A tryptophan on a helix, with acidic residues on either side, is the most distinctive feature of this site on a bacterial thioesterase. The binder is an antibody Fv, numbered sequentially along each chain. Every structure and binding outcome here is computed, not measured.

Target sequence: MAKIAIRGYHLDAYQHVNNARYLEFLEEARWQYFDNISNAAYQELGISFFIVNININYRLPATLGDVIEIKTEVGKIGNTSMTFNQKIVLDGTDKLICDAAITFVILDQKTEKPIKIDDKVKSLLLKEIAK

Starting binder: VH: EVQLLESGGGLVQPGGSLRLSCAASGFFVSNSRMSWVRQAPGKGLEWVSAIGLDPRLKYYADSVKGRFTISRDNSKNTLYLQMNSLRAEDTAVYYCAKDSRKGSYWGQGTLVTVSS VL: DIQMTQSPSSLSASVGDRVTITCRASQSIDNGLNWYQQKPGKAPKLLIYAASKLQSGVPSRFSGSGSGTDFTLTISSLQPEDFATYYCQQGPGTPPYTFGQGTKVEIK

Modelled complex:
Amino acid sequence: MAKIAIRGYHLDAYQHVNNARYLEFLEEARWQYFDNISNAAYQELGISFFIVNININYRLPATLGDVIEIKTEVGKIGNTSMTFNQKIVLDGTDKLICDAAITFVILDQKTEKPIKIDDKVKSLLLKEIAK
Amino acid sequence: EVQLLESGGGLVQPGGSLRLSCAASGFFVSNSRMSWVRQAPGKGLEWVSAIGLDPRLKYYADSVKGRFTISRDNSKNTLYLQMNSLRAEDTAVYYCAKDSRKGSYWGQGTLVTVSS
Amino acid sequence: DIQMTQSPSSLSASVGDRVTITCRASQSIDNGLNWYQQKPGKAPKLLIYAASKLQSGVPSRFSGSGSGTDFTLTISSLQPEDFATYYCQQGPGTPPYTFGQGTKVEIK
């Protein structure tokens, strides 16, 4: 799980977090997993990830000095696509600020064409997320 | 082993344009957050720009916003910085960096000189 | 934006001295702070990440402390190869990855 402190440059004129900033926060949480996968593992598989859909809901605003926590779960795993379900809460509470479903495809690194999510790719992702 | 090699620096007149390249090896740029950092002669380090794992998430320092564009080509494993409307104060060594939660990995830099 | 203020901007010290450099963030950055060493004509070299974690291959005479807004880099016994410029940087997390202005450590 990732935690982010809300800072002045996140805010709009109404002193609330700009809606586009929530996409950045969601990526921070996903980066936690992708940055932990070894370079050797990536090179063995020859894969990259490409987001094809984001469904996001803004429930409550975050404001200066809030600390938010991003919770990330693996959702549906299809043949060539996979979904992360993410929630942003006010840290230390269950107050839901934002929720999203992030759908991505797995691409061959060189050709940038979709590939099947096989057992090796699935195992790698589930292992890193469970950490 | 992570390696980063910047290129494309040189002498350019004010108002001109340059595109910097950063060839990466030992990792995929598509799975990484990448940054450009610059250092003017005799001055400190200045973060310039970053690109997310989703390349549509792009970040810029105020000093370059609207003039510089970060991008990447995943099939070439290369990061770019398109610099337009260059000014004398953009004169610097430009470093490519792979950002990591355990610090950053840096190239050796490429010099950009903006002078008449 | 987060401002990173280093102190002092320069210092003179002798081999064997204990050197302390401070960095203050204008807002809390928790433990998201790196320390770099840079010698003339070279790329910066990471010394400390996550405020206090020593990077592999960095001598144990270097240490980092602090969290929130106030951070310290300490060199317990200065060596000849430690004469350099030192930078703090806010990161990782959401950009910008702001640097302090640097502290030049010179031989007395």
């Amino acid at each position: 799980m990732a935690k982010i402190a809300i800072r002045g440059y996140h805010l709009d004129a109404y002193q609330h977090v700009n809606n586009a900033r929530y996409l950045e926060f969601l990526e921070e949480a996903r980066w936690q997993y992708f940055d932990n996968i070894s370079n050797a593992a990536y090179q063995e598989l020859g894969i990259s990830f490409f987001i094809v859909n984001i469904n996001i809901n803004y429930r409550l605003p975050a404001t200066l000095g809030d600390v938010i926590e991003i919770k990330t779960e693996v959702g549906k795993i299809g043949n060539t696509s996979m979904t992360f379900n993410q929630k942003i809460v006010l840290d230390g509470t269950d107050k839901l600020i934002c929720d999203a479903a992030i759908t991505f495809v797995i691409l061959d690194q060189k050709t940038e064409k979709p590939i099947k999510i096989d057992d090796k790719v699935k195992s790698l992702l589930l292992k890193e997320i469970a950490k | 082993e992570v390696q980063l090699l910047e290129s494309g620096g040189g002498l350019v007149q004010p108002g001109g344009s340059l595109r910097l390249s950063c060839a990466a090896s030992g990792f995929f740029v598509s799975n990484s957050r990448m940054s450009w950092v610059r250092q003017a002669p005799g001055k400190g380090l200045e973060w310039v720009s970053a690109i997310g794992l989703d390349p549509r998430l792009k970040y810029y320092a105020d000093s370059v916003k609207g003039r510089f564009t970060i991008s990447r080509d995943n099939s070439k494993n290369t990061l770019y910085l398109q610099m337009n409307s260059l000014r004398a104060e953009d004169t610097a060594v430009y470093y490519c960096a792979k950002d990591s939660r355990k610090g950053s990995y840096w190239g050796q830099g490429t010099l950009v000189t903006v002078s008449s | 934006d987060i401002q990173m203020t280093q102190s002092p901007s320069s210092l003179s010290a002798s081999v064997g001295d204990r050197v302390t450099i401070t960095c203050r963030a204008s807002q809390s950055i928790d433990n998201g702070l790196n320390w770099y060493q840079q010698k003339p004509g070279k790329a910066p070299k990471l010394l400390i990440y996550a405020a206090s974690k020593l990077q592999s291959g960095v001598p144990s005479r270097f240490s980092g402390s602090g969290s929130g807004t106030d951070f310290t880099l300490t060199i317990s016994s200065l060596q000849p190869e430690d004469f350099a410029t030192y930078y703090c940087q806010q990161g990782p997390g959401t950009p910008p990855y702001t640097f302090g202005q640097g502290t030049k450590v010179e031989i007395k």

That tryptophan is the target's Trp31, and its acidic neighbours are Glu27, Glu28 and Asp35. Each candidate is made from, and compared with, the best design so far, called the parent sequence.

## Candidate 1: heavy-chain R101N

Arg101, in CDR-H3, lies against the target's Trp31, Gln32 and Asp35, and its backbone hydrogen-bonds to Asp35. The R101N form is predicted to grip the target less tightly, and is set aside. Asn101 adds a hydrogen bond to Asp35 but no longer reaches Trp31 or Gln32. The new bond probably cannot repay the lost packing.

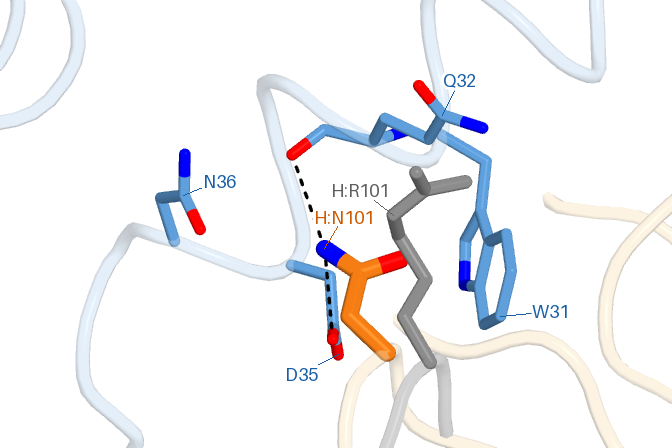
Heavy-chain R101N beside target Trp31, Gln32 and Asp35, with the old side chain gray, the new one orange and target residues blue. In every panel, a dashed line is a polar contact in that particular model; only those that persist from model to model count as bonds in the text.

## Candidate 2: light-chain P92I

Pro92, in CDR-L3, rests on the target's Trp31. With the parent sequence as the baseline, P92I leaves predicted affinity about level, so proline stays. Ile92 finds no lasting contact, while light-chain Thr94 settles against the target's Phe25. Either the proline contributes little or the new contact compensates.

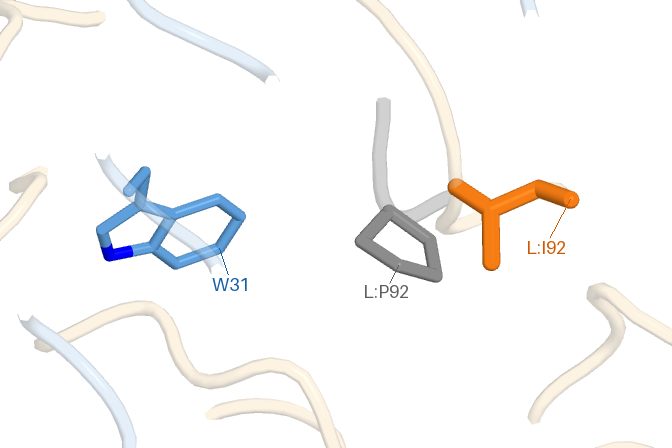
Light-chain P92I with target Trp31.

## Candidate 3: light-chain I29V

Ile29, in CDR-L1, has no consistent contact with the target. The I29V variant is expected to engage the target about as strongly as the parent sequence, which is retained. Valine also stays out of the interface, so trimming one carbon presumably goes unnoticed.

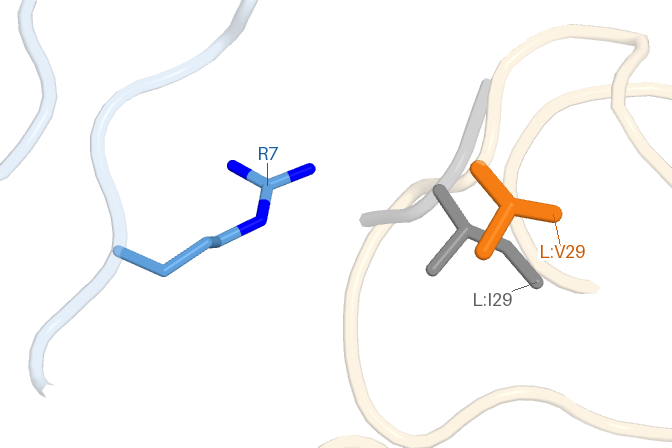
Light-chain I29V with target Arg7.

## Candidate 4: heavy-chain D54H and light-chain I29W

Asp54, in CDR-H2, touches the target's Ile51 and hydrogen-bonds to Glu27 through its backbone. Its substitution comes with another at the noncontacting light-chain Ile29. This form is predicted to grip far less tightly, and neither change is kept.

His54 preserves the old contacts and adds the target's Ile54, while Trp29 grazes Arg7. Light-chain Ser28 gains a hydrogen bond to Arg7, but light-chain Gln27 stops packing there, and heavy-chain Arg101 loses its packing on Asp35. The bulkier rings may shift the loops, though neither can be blamed alone.

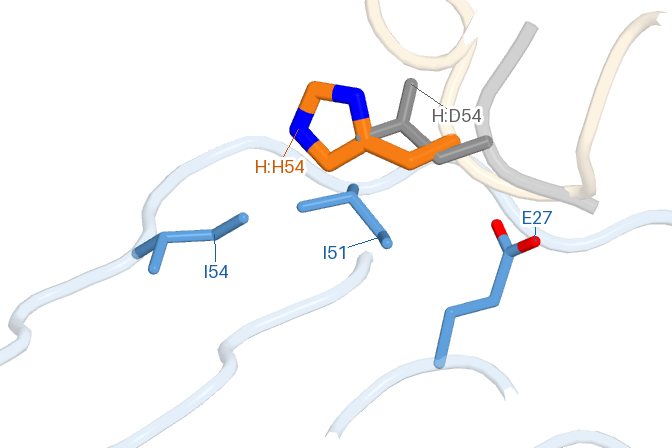
Heavy-chain D54H with target Glu27, Ile51 and Ile54.

## Candidate 5: heavy-chain F28Q

Phe28, in CDR-H1, nestles among the target's Tyr42, Gln43, Gly46 and Gln109, where a helix end meets loops. Against the parent baseline, F28Q sharply lowers predicted affinity and is dropped.

Gln28 touches only Gln109. Heavy-chain Gly26 gains a backbone hydrogen bond to Gln43, but heavy-chain Ser30 and Asn74 lose their bonds to Gln109, and Leu53 stops packing on the target's Glu27. The broad, nonpolar ring likely seats this edge of the antibody in a way a flexible amide cannot.

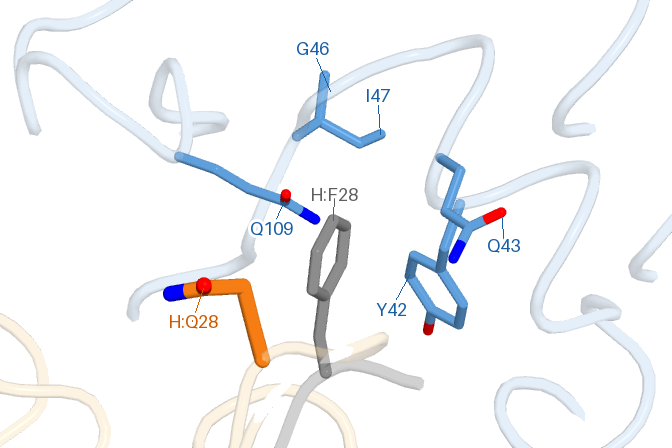
Heavy-chain F28Q among target Tyr42, Gln43, Gly46 and Gln109.

## Candidate 6: heavy-chain G26A

Gly26, in CDR-H1, only brushes the target's Asn39 and Gln43. The G26A variant is computed to engage about as strongly as the parent sequence, and glycine remains. Alanine makes the same glancing contacts, suggesting room for a methyl group but nothing for it to hold.

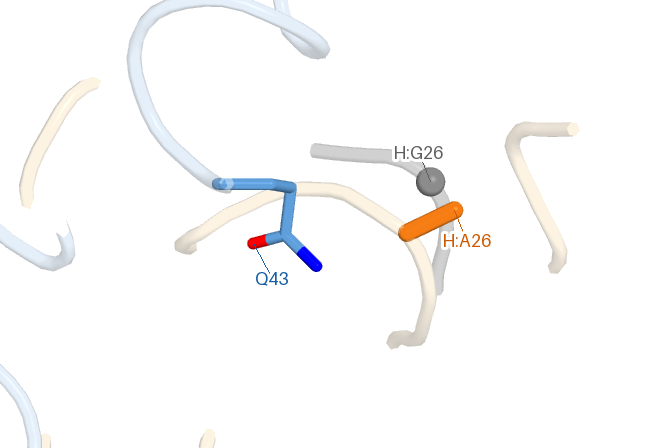
Heavy-chain G26A with target Gln43.

## Candidate 7: heavy-chain L57M

Leu57, in CDR-H2, lies along the target's Glu24 and Glu27. The L57M form has a weaker predicted grip and is not adopted. Met57 trades Glu27 for the target's Leu23, and heavy-chain Leu53 and Asp54 also lose contacts with Glu27. Glutamate has a nonpolar stem beneath its charge, and branched leucine may fit against it in a way that steadies the whole loop.

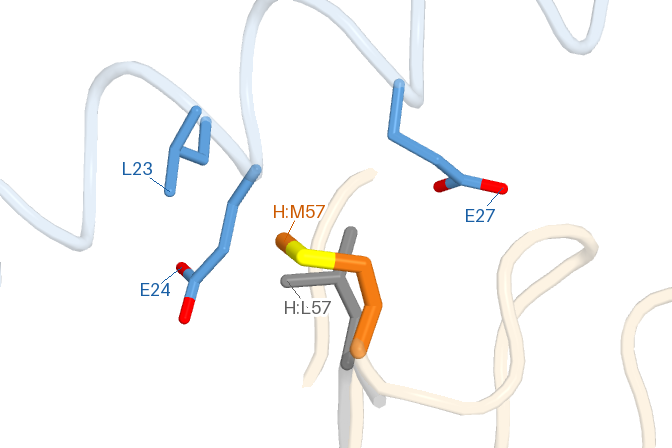
Heavy-chain L57M with target Leu23, Glu24 and Glu27.

## Candidate 8: light-chain P95I

Pro95, in CDR-L3, just skims the target's Tyr9. Relative to the parent sequence, P95I greatly lowers predicted affinity, so proline stays. Ile95 skims Tyr9 too, yet heavy-chain Leu53 loses its packing on the target's Glu27, and Asp54 its backbone bond. Local contacts do not explain this. Proline restricts the backbone, so it may hold a loop shape on which the neighbouring chain depends.

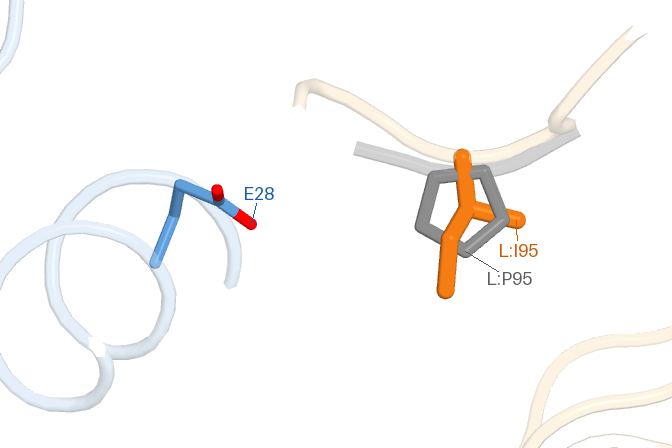
Light-chain P95I with target Glu28.

## Candidate 9: heavy-chain R33I and S100R

Arg33, in CDR-H1, forms salt bridges with the target's Glu27 and Glu28 and leans on Trp31. Ser100, in CDR-H3, hydrogen-bonds to Asp35. The double variant is predicted to engage far less strongly than the parent sequence and is discarded.

No reliable bound arrangement emerges, so new contacts cannot be read. Isoleucine cannot form the salt bridges, and arginine may crowd the serine's place, but their effects are not separated.

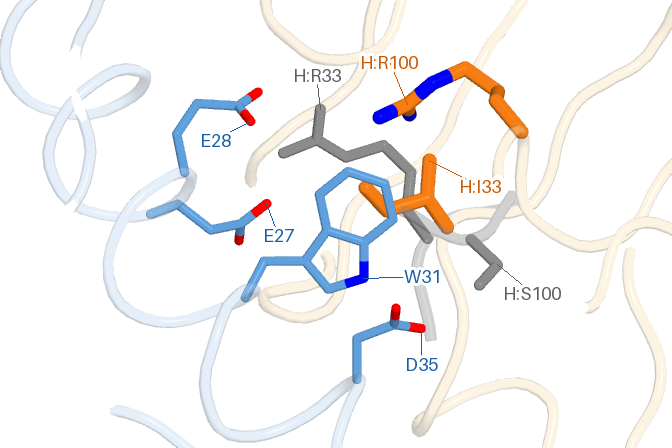
Heavy-chain R33I and S100R laid onto the parent's pose, with target Glu27, Glu28, Trp31 and Asp35.

## Candidate 10: light-chain G93E

Gly93, in CDR-L3, makes only faint contact with the target's Glu28 and Trp31. The G93E form is predicted to grip more tightly and becomes the parent sequence. Glu93 forms a salt bridge with the target's Arg7, and light-chain Thr94 now packs on Glu28. The gain plausibly comes from reaching a positive charge beside an otherwise acidic patch, with help from the neighbour's new packing.

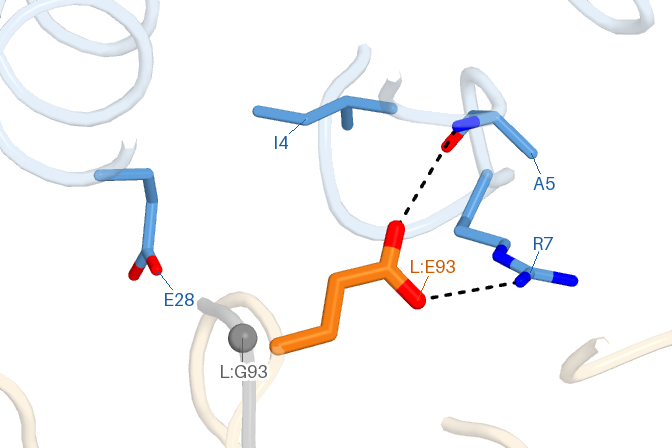
Light-chain G93E with target Ile4, Arg7 and Glu28.

## Candidate 11: light-chain P96R

Pro96, also in CDR-L3, sits against the target's Tyr9. Compared with the new parent sequence, P96R lowers predicted affinity by a wide margin and is left behind.

Arg96 still touches Tyr9, but the target's Glu27 loses its salt bridge with heavy-chain Arg33, its packing with Leu53 and its backbone bond with Asp54. The resemblance to P95I suggests that these adjacent prolines help position the antibody as a whole.

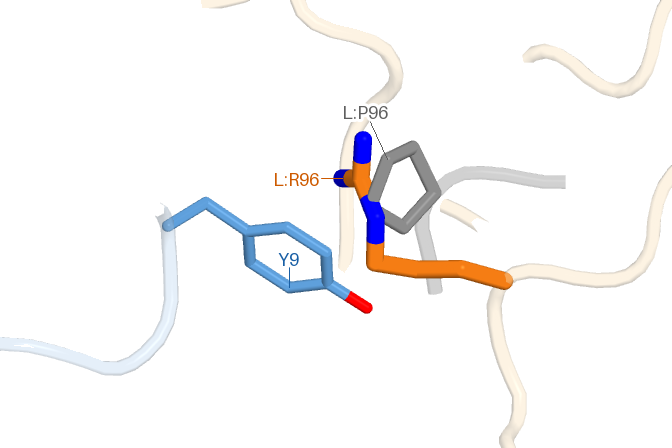
Light-chain P96R with target Tyr9.

## Candidate 12: heavy-chain L57E and R101K

In the current parent, Leu57 contacts the target's Leu23, Glu24 and Glu27, while Arg101 spans Trp31, Gln32 and Asp35. This variant is expected to engage much less strongly, and the parent sequence stands.

The model gives no trustworthy placement. Glu57 would face like charges, and lysine lacks arginine's flat end for packing against a ring. Either could contribute.

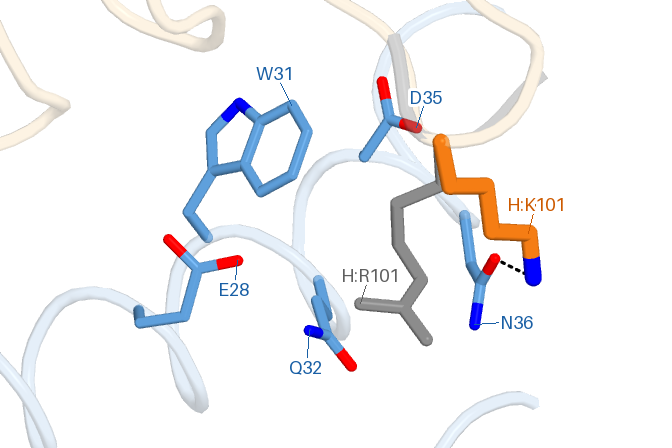
Heavy-chain R101K with target Trp31, Gln32 and Asp35.

## Candidate 13: heavy-chain G26D and R101H

Gly26 lightly touches the target's Asn39 and Gln43, and Arg101 covers Trp31, Gln32 and Asp35. The form with both substitutions is predicted to grip more tightly. It becomes the parent sequence, joining them to light-chain G93E.

Asp26 remains peripheral. His101 keeps arginine's contacts and adds a hydrogen bond to Asp35, offering the bond asparagine made without giving up the packing. That makes histidine an attractive explanation, but neither substitution is tested alone, so the credit belongs to the pair.

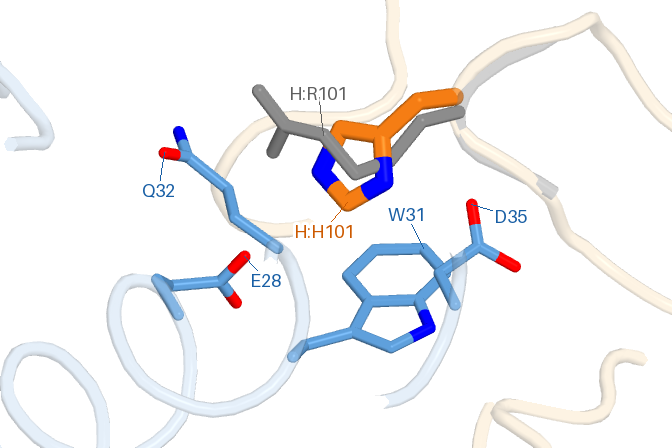
Heavy-chain R101H with target Trp31, Gln32 and Asp35.

## Candidate 14: heavy-chain S30L

Ser30, in CDR-H1, hydrogen-bonds to the target's Gln109. Taking the parent sequence as the baseline, S30L causes a large fall in predicted affinity, and serine is retained. The complex is too uncertain to show contacts. Leucine removes the hydroxyl and adds bulk, probably a poor exchange at a close polar contact.

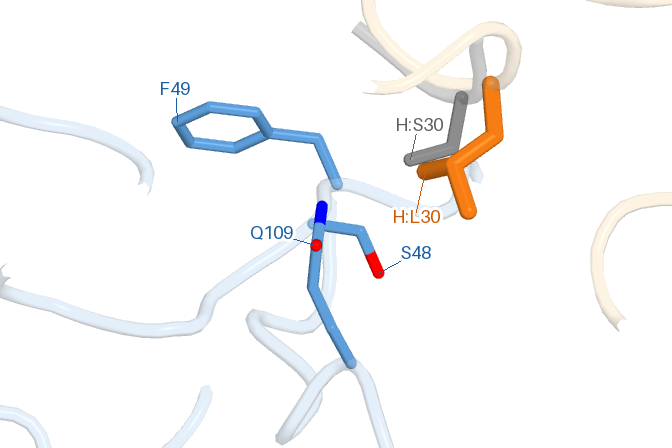
Heavy-chain S30L with target Ser48, Phe49 and Gln109.

## Candidate 15: heavy-chain Y59H and H101N

Tyr59, in CDR-H2, rests against the target's Glu24, while His101 packs on Trp31 and Gln32 and bonds to Asp35. The variant is computed to engage far less strongly than the parent sequence and is not carried forward.

Again, no dependable complex results. Asn101 fared worse than arginine earlier, and a smaller ring at position 59 may cover Glu24 less well, but their shares are unknown.

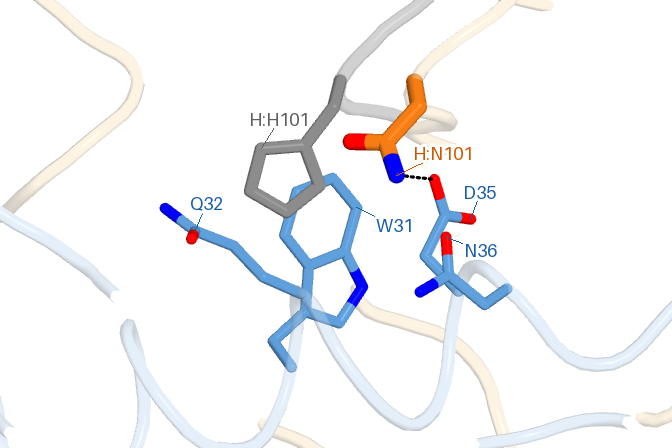
Heavy-chain H101N with target Trp31, Gln32 and Asp35.

## Candidate 16: heavy-chain F28L

Phe28 still sits among the target's Tyr42, Gln43, Gly46 and Gln109. The F28L form is predicted to grip less tightly, so phenylalanine stays. Leu28 holds Tyr42 and Gln109 but misses Gln43 and Gly46. Leucine costs less than glutamine did against its own parent, suggesting that nonpolar character helps and that the ring's breadth matters too.

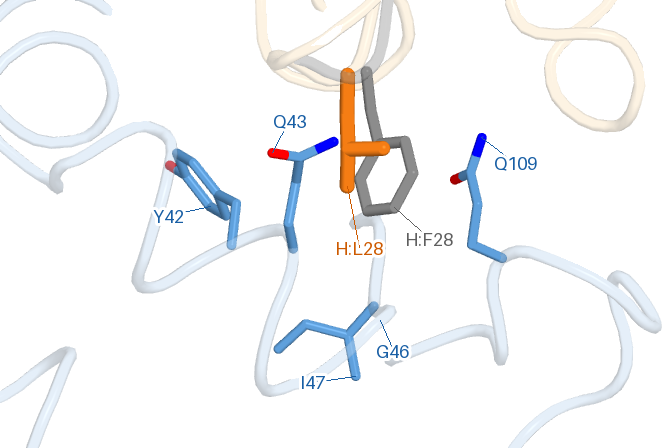
Heavy-chain F28L among target Tyr42, Gln43, Gly46 and Gln109.

## What the target wants

The best design overall is candidate 13, which carries light-chain G93E and heavy-chain G26D and R101H. It is predicted to bind more strongly than the starting antibody, with a confidently modelled interface.

Final binder: VH: EVQLLESGGGLVQPGGSLRLSCAASDFFVSNSRMSWVRQAPGKGLEWVSAIGLDPRLKYYADSVKGRFTISRDNSKNTLYLQMNSLRAEDTAVYYCAKDSHKGSYWGQGTLVTVSS VL: DIQMTQSPSSLSASVGDRVTITCRASQSIDNGLNWYQQKPGKAPKLLIYAASKLQSGVPSRFSGSGSGTDFTLTISSLQPEDFATYYCQQGPETPPYTFGQGTKVEIK

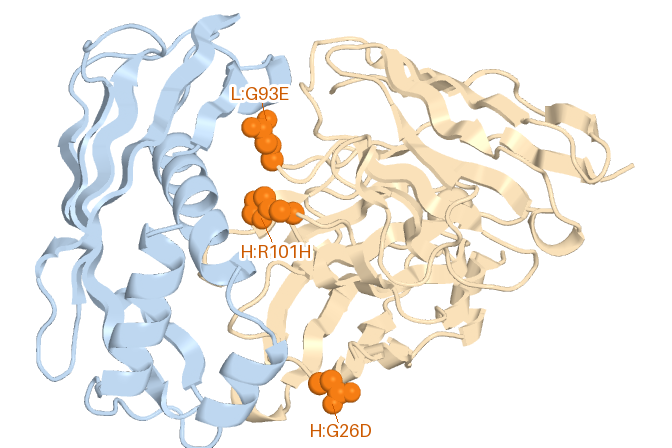
The final complex, with the target pale blue, the binder pale orange and the substituted side chains as orange spheres.

At the centre, the predictions favor covering the target's Trp31 while satisfying the acids around it. Heavy-chain Arg33 supplies positive charge to Glu27 and Glu28, and Ser100 a hydrogen bond to Asp35, though these were only changed together. Heavy-chain position 101 suits a flat, polar side chain that reaches both Trp31 and Asp35, with histidine favored in the company of Asp26. Leucine at heavy-chain 57 appears to support the contacts of Leu53 and Asp54 with Glu27.

Near the target's Tyr42 and Gln109, the predictions favor an aromatic ring at heavy-chain 28 and a small hydrogen-bonding residue at 30. On the light chain, they favor prolines at 95 and 96 and glutamate at 93, although its salt bridge to Arg7 is not among the final model's contacts. Modest changes at heavy-chain 26 and light-chain 29 and 92 are tolerated.

The predictions argue against shrinking heavy-chain Phe28, putting nonpolar bulk at Ser30, shortening position 101 to asparagine, or replacing light-chain Pro95 or Pro96. Above all, avoid loosening the contacts around the target's Glu27, whose loss repeatedly accompanies weaker predicted binding.